The target is an anti-sigma factor antagonist from Planctomycetota, or possibly one domain of that protein. Its binding site combines a stretch of helix with neighbouring loops, and the binder is a nanobody (VHH) of 123 residues.

Target sequence: MTNKVFRLERDGNVLIVIPQGDASGFRYHDVHQESNTTLQVLDDPSLVHVVVDFTSEQMLGSIIISVVIKVCRKVSGKGGKAVFCNASADMLEVLQTMNLTRMWTHYLSRSEAIAAVRAD

Starting nanobody: QVQLQESGGGLVQAGGSLRLSCAASGQTSSLKSMGWFRQAPGKEREFVALIALRVGQPYYADSVQGRFTISRDNAETTVYLQMNSLKPEDTAVYYCAAGRSLNLSRTSEADYWGQGTQVTVSS

Computed backbone of the complex, before any changes:
């Protein structure tokens, strides 16, 4: 699958979720399929935490943001930690306007975010 | 073109406090972040603190977390660094930095620099 909506990486017990852009470049059915697949990856009990890495320079559409919210809530519901990183200034403003940064802390780098979710 | 002017440096005894200011002038509407770096003699310039101007989100180096507070005025053209519980190892030239991105935590990402203000913390 060369046009994935989300790129997934793993660092030990941390799932790194990297949204790839606005859903307007993907078919609606493909977004729903990848959302379900991403949520199913979190059924693996060895994955405890999530870092959402906003390294893409594209502004994300509301459908993609809603999937990010579902992912973060699923991790929190399992007792894990979810955080954000690498947001552009414009994306950080969107996340704050939606009150998402009150729920999930934003870090400037991926390495800081990974360290934060592993801290007691 | 943006110009940055620092003020508020000086000599203070260990345990004391100082407040640095940085006023930005010129075409400031393009700025997304402002912050502070410092450079002690013989050392490389290091990150101290950054604030995302539009949202007010602060970020700190581990070495100053809990002791320093970065803030901004309502117009987002002046930022402040409140430095409490100062230690001799905080002695450095403090530089204001500004940029059009949040990646100022790396020195190479700043678009604009001030001339620096000396902070000296004596025992």
């Amino acid at each position: 699958m060369t046009n994935k909506v989300f790129r997934l990486e793993r660092d030990g017990n941390v799932l790194i979720v990297i949204p790839q852009g606005d859903a307007s470049g993907f078919r609606y059915h493909d977004v729903h399929q990848e959302s379900n697949t991403t949520l199913q990856v979190l059924d693996d009990p060895s994955l405890v935490h999530v870092v959402v890495d906003f390294t893409s320079e594209q502004m994300l559409g509301s459908i993609i943001i809603s999937v990010v919210i579902k992912v973060c809530r699923k991790v929190s519901g399992k007792g894990g930690k979810a955080v954000f990183c690498n947001a552009s200034a414009d994306m950080l403003e969107v996340l704050q306007t939606m009150n998402l940064t009150r729920m999930w802390t934003h870090y400037l780098s991926r390495s800081e975010a990974i360290a934060a979710v592993r801290a007691d | 073109q943006v110009q940055l002017q620092e003020s508020g440096g000086g000599l203070v005894q260990a345990g004391g406090s100082l407040r640095l200011s940085c006023a930005a002038s010129g075409q400031t509407s393009s700025l997304k972040s402002m912050g502070w770096f410092r450079q002690a003699p013989g050392k490389e310039r290091e990150f101290v603190a950054l604030i995302a101007l539009r949202v007010g989100q602060p970020y700190y180096a581990d070495s100053v977390q809990g002791r320093f507070t970065i803030s901004r005025d309502n117009a987002e053209t002046t930022v402040y660094l409140q430095m409490n519980s100062l230690k001799p190892e905080d002695t450095a030239v403090y530089y204001c930095a500004a940029g059009r991105s949040l990646n100022l935590s790396r020195t190479s990402e700043a678009d604009y620099w001030g001339q620096g203000t000396q902070v000296t913390v004596s025992s």

Residues are numbered sequentially along each chain, not by an antibody scheme. Nothing here is measured: every structure and every effect on binding is a prediction.

In the starting model, binder K32 in CDR1 rests against target A89 and forms a salt bridge with target D90. In CDR2, binder V55 sits on the target's helical residues L92, E93 and Q96, while binder Y59 hydrogen-bonds to target H106. The binder's L50, Y59 and CDR3 residue L102 gather around the target loop residue L108, with L102 also reaching target A89. Each round makes one or more mutations in the best design so far, called the template.

## Round 1: L50R and Y59M

True or false: the L50R, Y59M variant is predicted to bind the target less tightly than the template does.

Result: True, its predicted binding is far weaker. In the template, both CDR2 residues lie against target L108, and Y59 hydrogen-bonds to target H106. The variant cannot be placed reliably on the target. A charge beside a leucine and the loss of the tyrosine ring and hydroxyl are both plausible causes, but this round cannot separate them. The template stays.

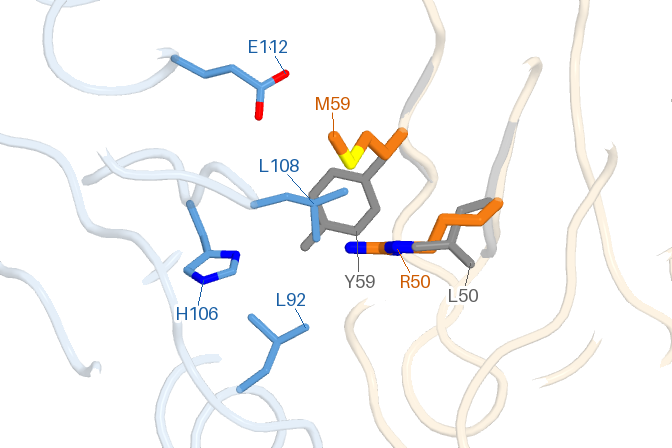
Y59M and L50R laid onto the template's pose near target L92, H106, L108 and E112, with old side chains gray, new ones orange and target residues blue. Here and below, any dashes link polar atoms that lie close in one sampled model; the text goes by what most predictions agree on, which may be fewer bonds.

## Round 2: N103R and S105R

Hypothetically, would N103R with S105R make this nanobody worse at binding the target or better?

Result: Neither, as predicted binding is about the same. In CDR3, N103 has no stable contact and S105 only grazes target L108. After mutation, binder R103 brushes target T55 and N86, R105 forms a salt bridge with target E112, and binder L102 gains contact with target L92. The cost of ordering and desolvating long, charged side chains may cancel these gains. Neither mutation is kept.

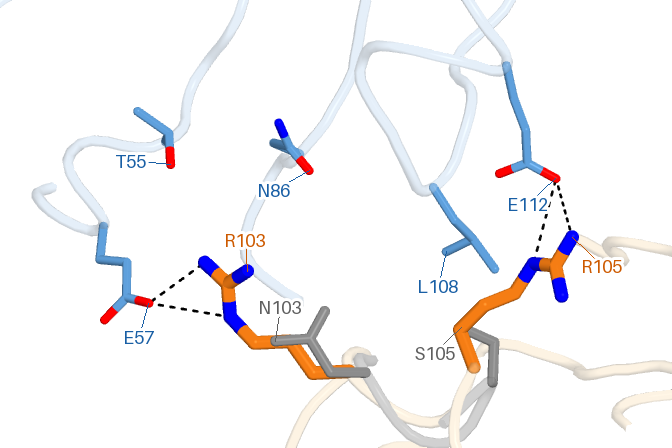
S105R and N103R with target T55, E57, N86, L108 and E112.

## Round 3: S105R

Can the variant with S105R alone out-bind the template?

Result: No, it is predicted to fall short. Where serine only skims target L108, arginine lies against it and pairs with target E112, so the contacts do not explain the loss. Comparison with round 2 suggests that N103R offsets a penalty from S105R. The template is unchanged.

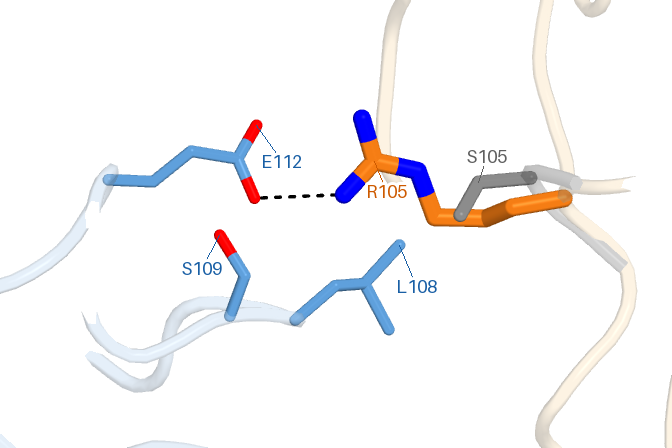
S105R with target L108, S109 and E112.

## Round 4: S105A

Would the S105A variant outcompete the template for the target?

Result: Yes, the prediction is that it would. Serine and alanine both make only glancing contact with target L108, so no new interaction accounts for the gain. Dropping the hydroxyl may suit this nonpolar neighbour or alter the preferred shape of CDR3. The S105A variant becomes the template.

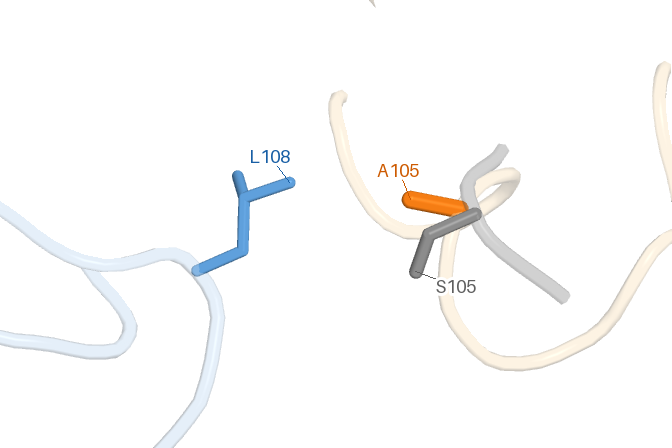
S105A beside target L108.

## Round 5: A105L

True or false: the A105L variant is expected to hold the target less tightly than the template does.

Result: True, and the expected loss is large. Alanine just reaches target L108, and with leucine the nanobody has no dependable modelled position. A branched side chain may crowd this edge of the interface, which the flexible arginine of round 3 could enter at less cost. The template keeps A105.

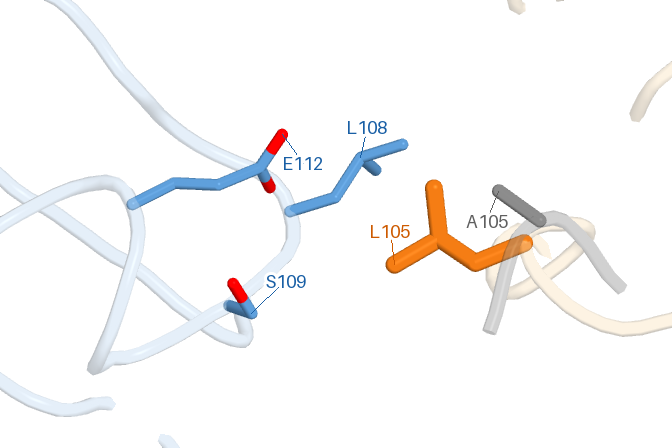
A105L laid onto the template's pose, with target L108, S109 and E112.

## Round 6: Y59T

Would Y59T, hypothetically, weaken binding or strengthen it?

Result: It weakens predicted binding greatly. The CDR2 tyrosine hydrogen-bonds to target H106 and lies against both that histidine and target L108, whereas the variant yields no trustworthy complex. Threonine also has a hydroxyl, but it probably lacks the reach and broad face needed to cover this loop. Y59 stays.

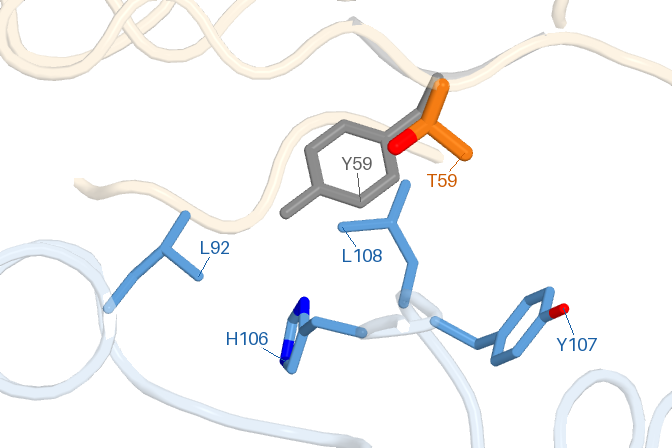
Y59T overlaid on the template's pose, with target L92, H106, Y107 and L108.

## Round 7: Y59D

Can the Y59D variant bind more tightly than the template?

Result: No, its computed binding falls far short. The tyrosine's hold on target H106 and L108 gives way to an uncertain placement of the whole nanobody. Aspartate is short and would bring a charge close to a nonpolar surface. Since neutral threonine also fares badly, the missing tyrosine is a simpler explanation than the charge. The mutation is dropped.

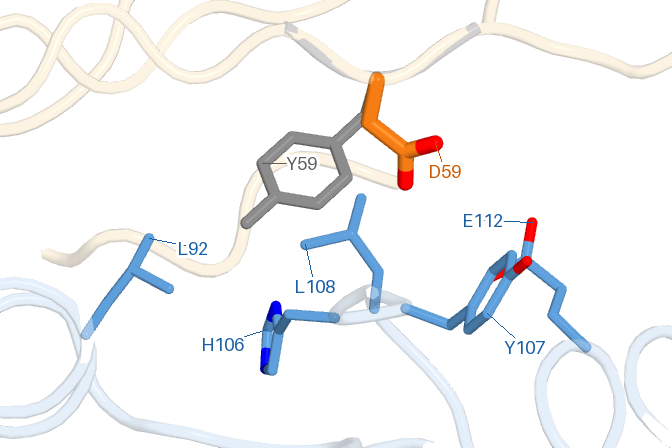
Y59D laid onto the template's pose, with target L92, H106, Y107, L108 and E112.

## Round 8: L50V

Would the L50V variant beat the template in a competition for the target?

Result: No, it is predicted to lose by a wide margin. Binder L50 in CDR2 presses against target L108, and with valine no convincing binding arrangement emerges. Valine is still hydrophobic but one carbon shorter, which suggests that this position needs reach as well as nonpolar character. L50 is retained.

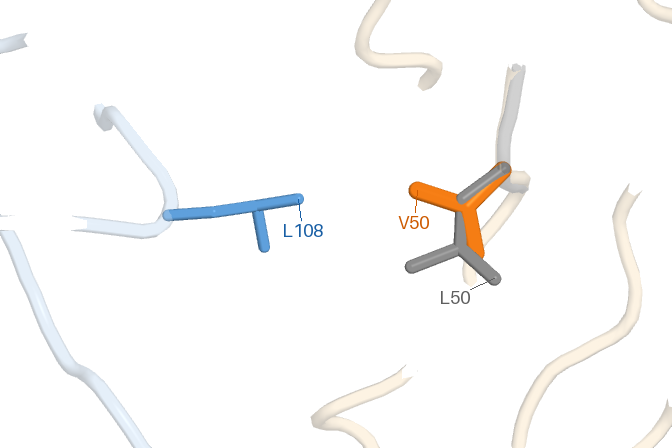
L50V overlaid on the template's pose beside target L108.

## Round 9: R54H

True or false: the R54H variant has weaker predicted binding than the template.

Result: True, it is modelled to bind less tightly. In the template, R54 of CDR2 lies along target E93 and forms a salt bridge with it. Histidine keeps the contact but not the bridge, and binder Q57 loses its contact with target L92. A shorter, mostly neutral side chain seems a poorer partner for the glutamate, so R54 stays.

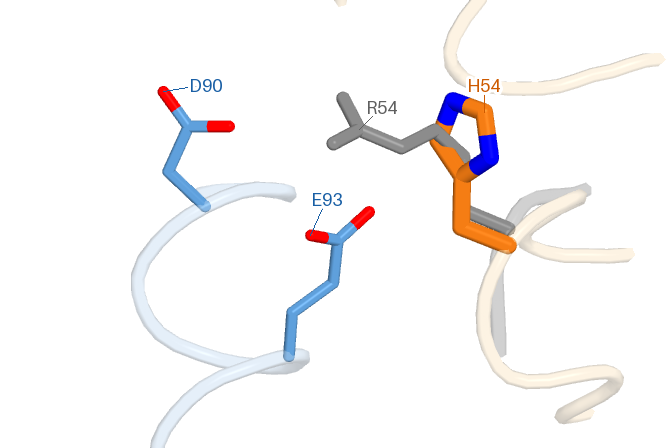
R54H with target D90 and E93.

## Round 10: S101R

Hypothetically, would S101R make the nanobody a worse binder or a better one?

Result: Better, according to the prediction. The CDR3 serine has no lasting contact, whereas arginine reaches target E57 and forms a salt bridge. Binder N103 also settles against target L108. The gain plausibly comes from the charge pair, a better seated loop, or both. S101R joins S105A in the template.

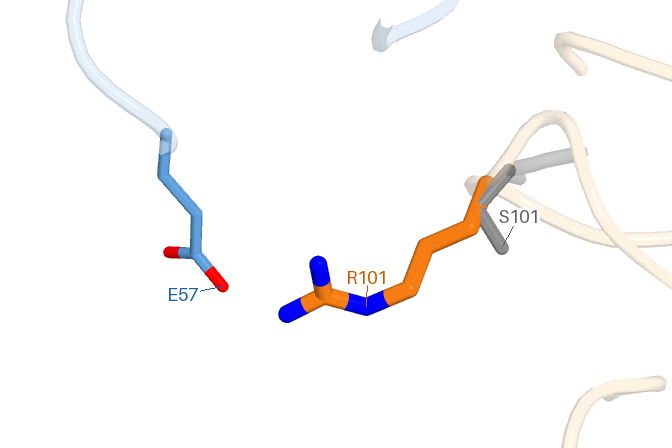
S101R with target E57.

## Round 11: V55I and R101G

Can the V55I, R101G variant out-bind the template?

Result: No, it is predicted to fall well short, with a large loss. In CDR2, isoleucine touches target L92, E93 and Q96 just as valine does. In CDR3, glycine gives up the bridge to target E57, and binder L102 and N103 both come away from target L108. This hints at a loosened CDR3, though a penalty from the bulkier I55 cannot be excluded. Both mutations are discarded.

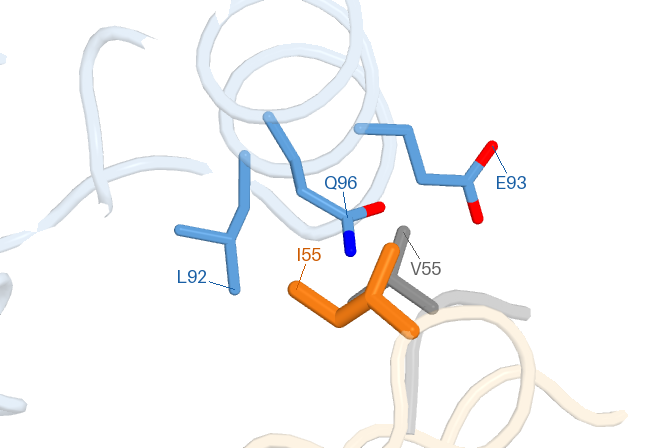
V55I with target L92, E93 and Q96.

## Round 12: Y59F and L102I

Would the Y59F, L102I variant outcompete the template?

Result: No, it is expected to lose heavily. In this template, Y59 contacts target H106, Y107 and L108, hydrogen-bonding to the histidine, while L102 spans target A89, L92 and L108. The variant finds no reliable position. Phenylalanine lacks the hydroxyl and isoleucine branches closer to the backbone, so either could spoil a close fit. The template stands.

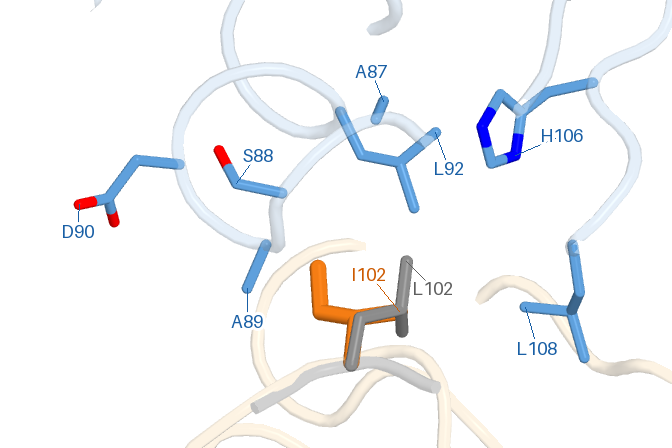
L102I laid onto the template's pose, with target residues including S88, A89, L92 and L108.

## Round 13: S29F

True or false: the S29F variant is predicted to bind less tightly than the template.

Result: False; predicted binding is roughly equal. Neither serine nor phenylalanine at this CDR1 position makes consistent contact with the target, so the added ring apparently has nothing to cover. The mutation is not carried forward.

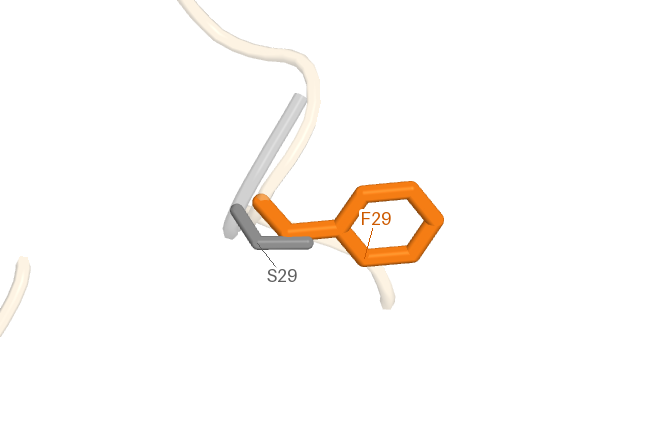
S29F, with no target residue near enough to be drawn.

## Round 14: A105S and E109D

Would A105S together with E109D, hypothetically, make binding worse or better?

Result: Better, as computed. Binder residue 105 grazes target L108 before and after, and binder residue 109, also in CDR3, has no stable contact in either form. The contacts leave the gain unexplained. Round 4 favors alanine over serine, which hints at an indirect benefit from the shorter D109, but the template has since changed and E109D is not tested alone. Both mutations enter the template.

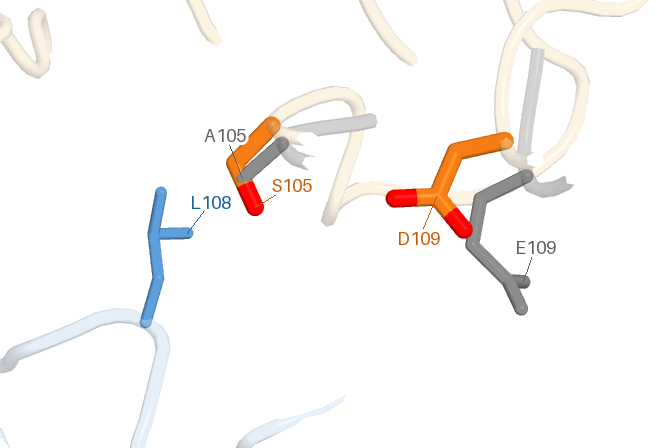
A105S and E109D with target L108.

## Round 15: Y59E and N103H

Can the Y59E, N103H variant bind more strongly than the template?

Result: No, its predicted binding is far weaker. In the template, Y59 engages target H106 and L108, and N103 also leans on that leucine. The variant's placement is too uncertain to assign contacts. The loss fits the other replacements of Y59, although the larger histidine in CDR3 may contribute. Neither mutation is kept.

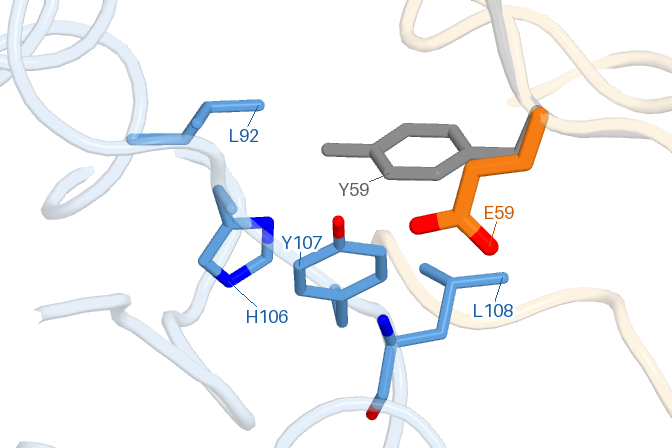
Y59E overlaid on the template's pose, with target L92, H106, Y107 and L108.

## What this target favors

The best design is the template from round 14: QVQLQESGGGLVQAGGSLRLSCAASGQTSSLKSMGWFRQAPGKEREFVALIALRVGQPYYADSVQGRFTISRDNAETTVYLQMNSLKPEDTAVYYCAAGRRLNLSRTSDADYWGQGTQVTVSS

It differs from the start by S101R and E109D, since position 105 has returned to serine. Its predicted binding is far better than the starting design's, and its modelled interface is moderately confident.

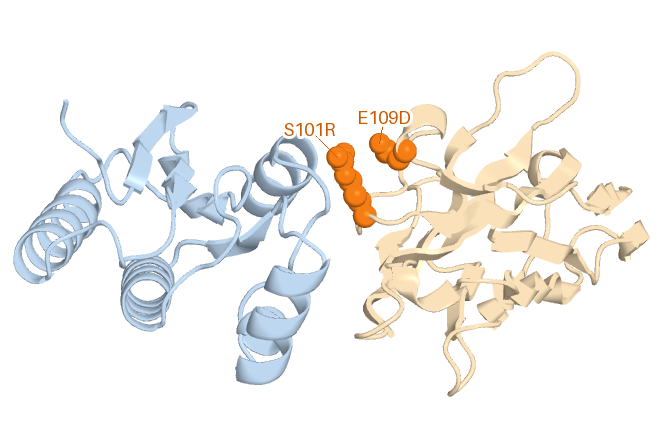
The whole final complex, with the target pale blue, the binder pale orange and the side chains changed by S101R and E109D as orange spheres.

The predictions favor a close, largely nonpolar fit around target L108, supplied by binder L50, Y59 and L102, with N103 alongside. Position 50 appears to need leucine's reach, and position 59 a tyrosine that can both cover target H106 and hydrogen-bond to it. Every variant altering L50, Y59 or L102 fares far worse, though L102 is changed only together with Y59. On the target helix, the models keep binder V55 against L92, E93 and Q96, with binder Q57 also on L92. The positive binder residues K32 and R54 pair with target D90 and E93 respectively.

In CDR3, the predictions favor arginine at 101, although its bridge to target E57 is not among the final model's main contacts. They also favor a small residue at 105, with serine there accompanied by aspartate at 109 in the best design. They argue against bulk at binder position 105, shortening L50, replacing Y59 or giving up the charge of R54, and they show that an added salt bridge does not always improve predicted binding.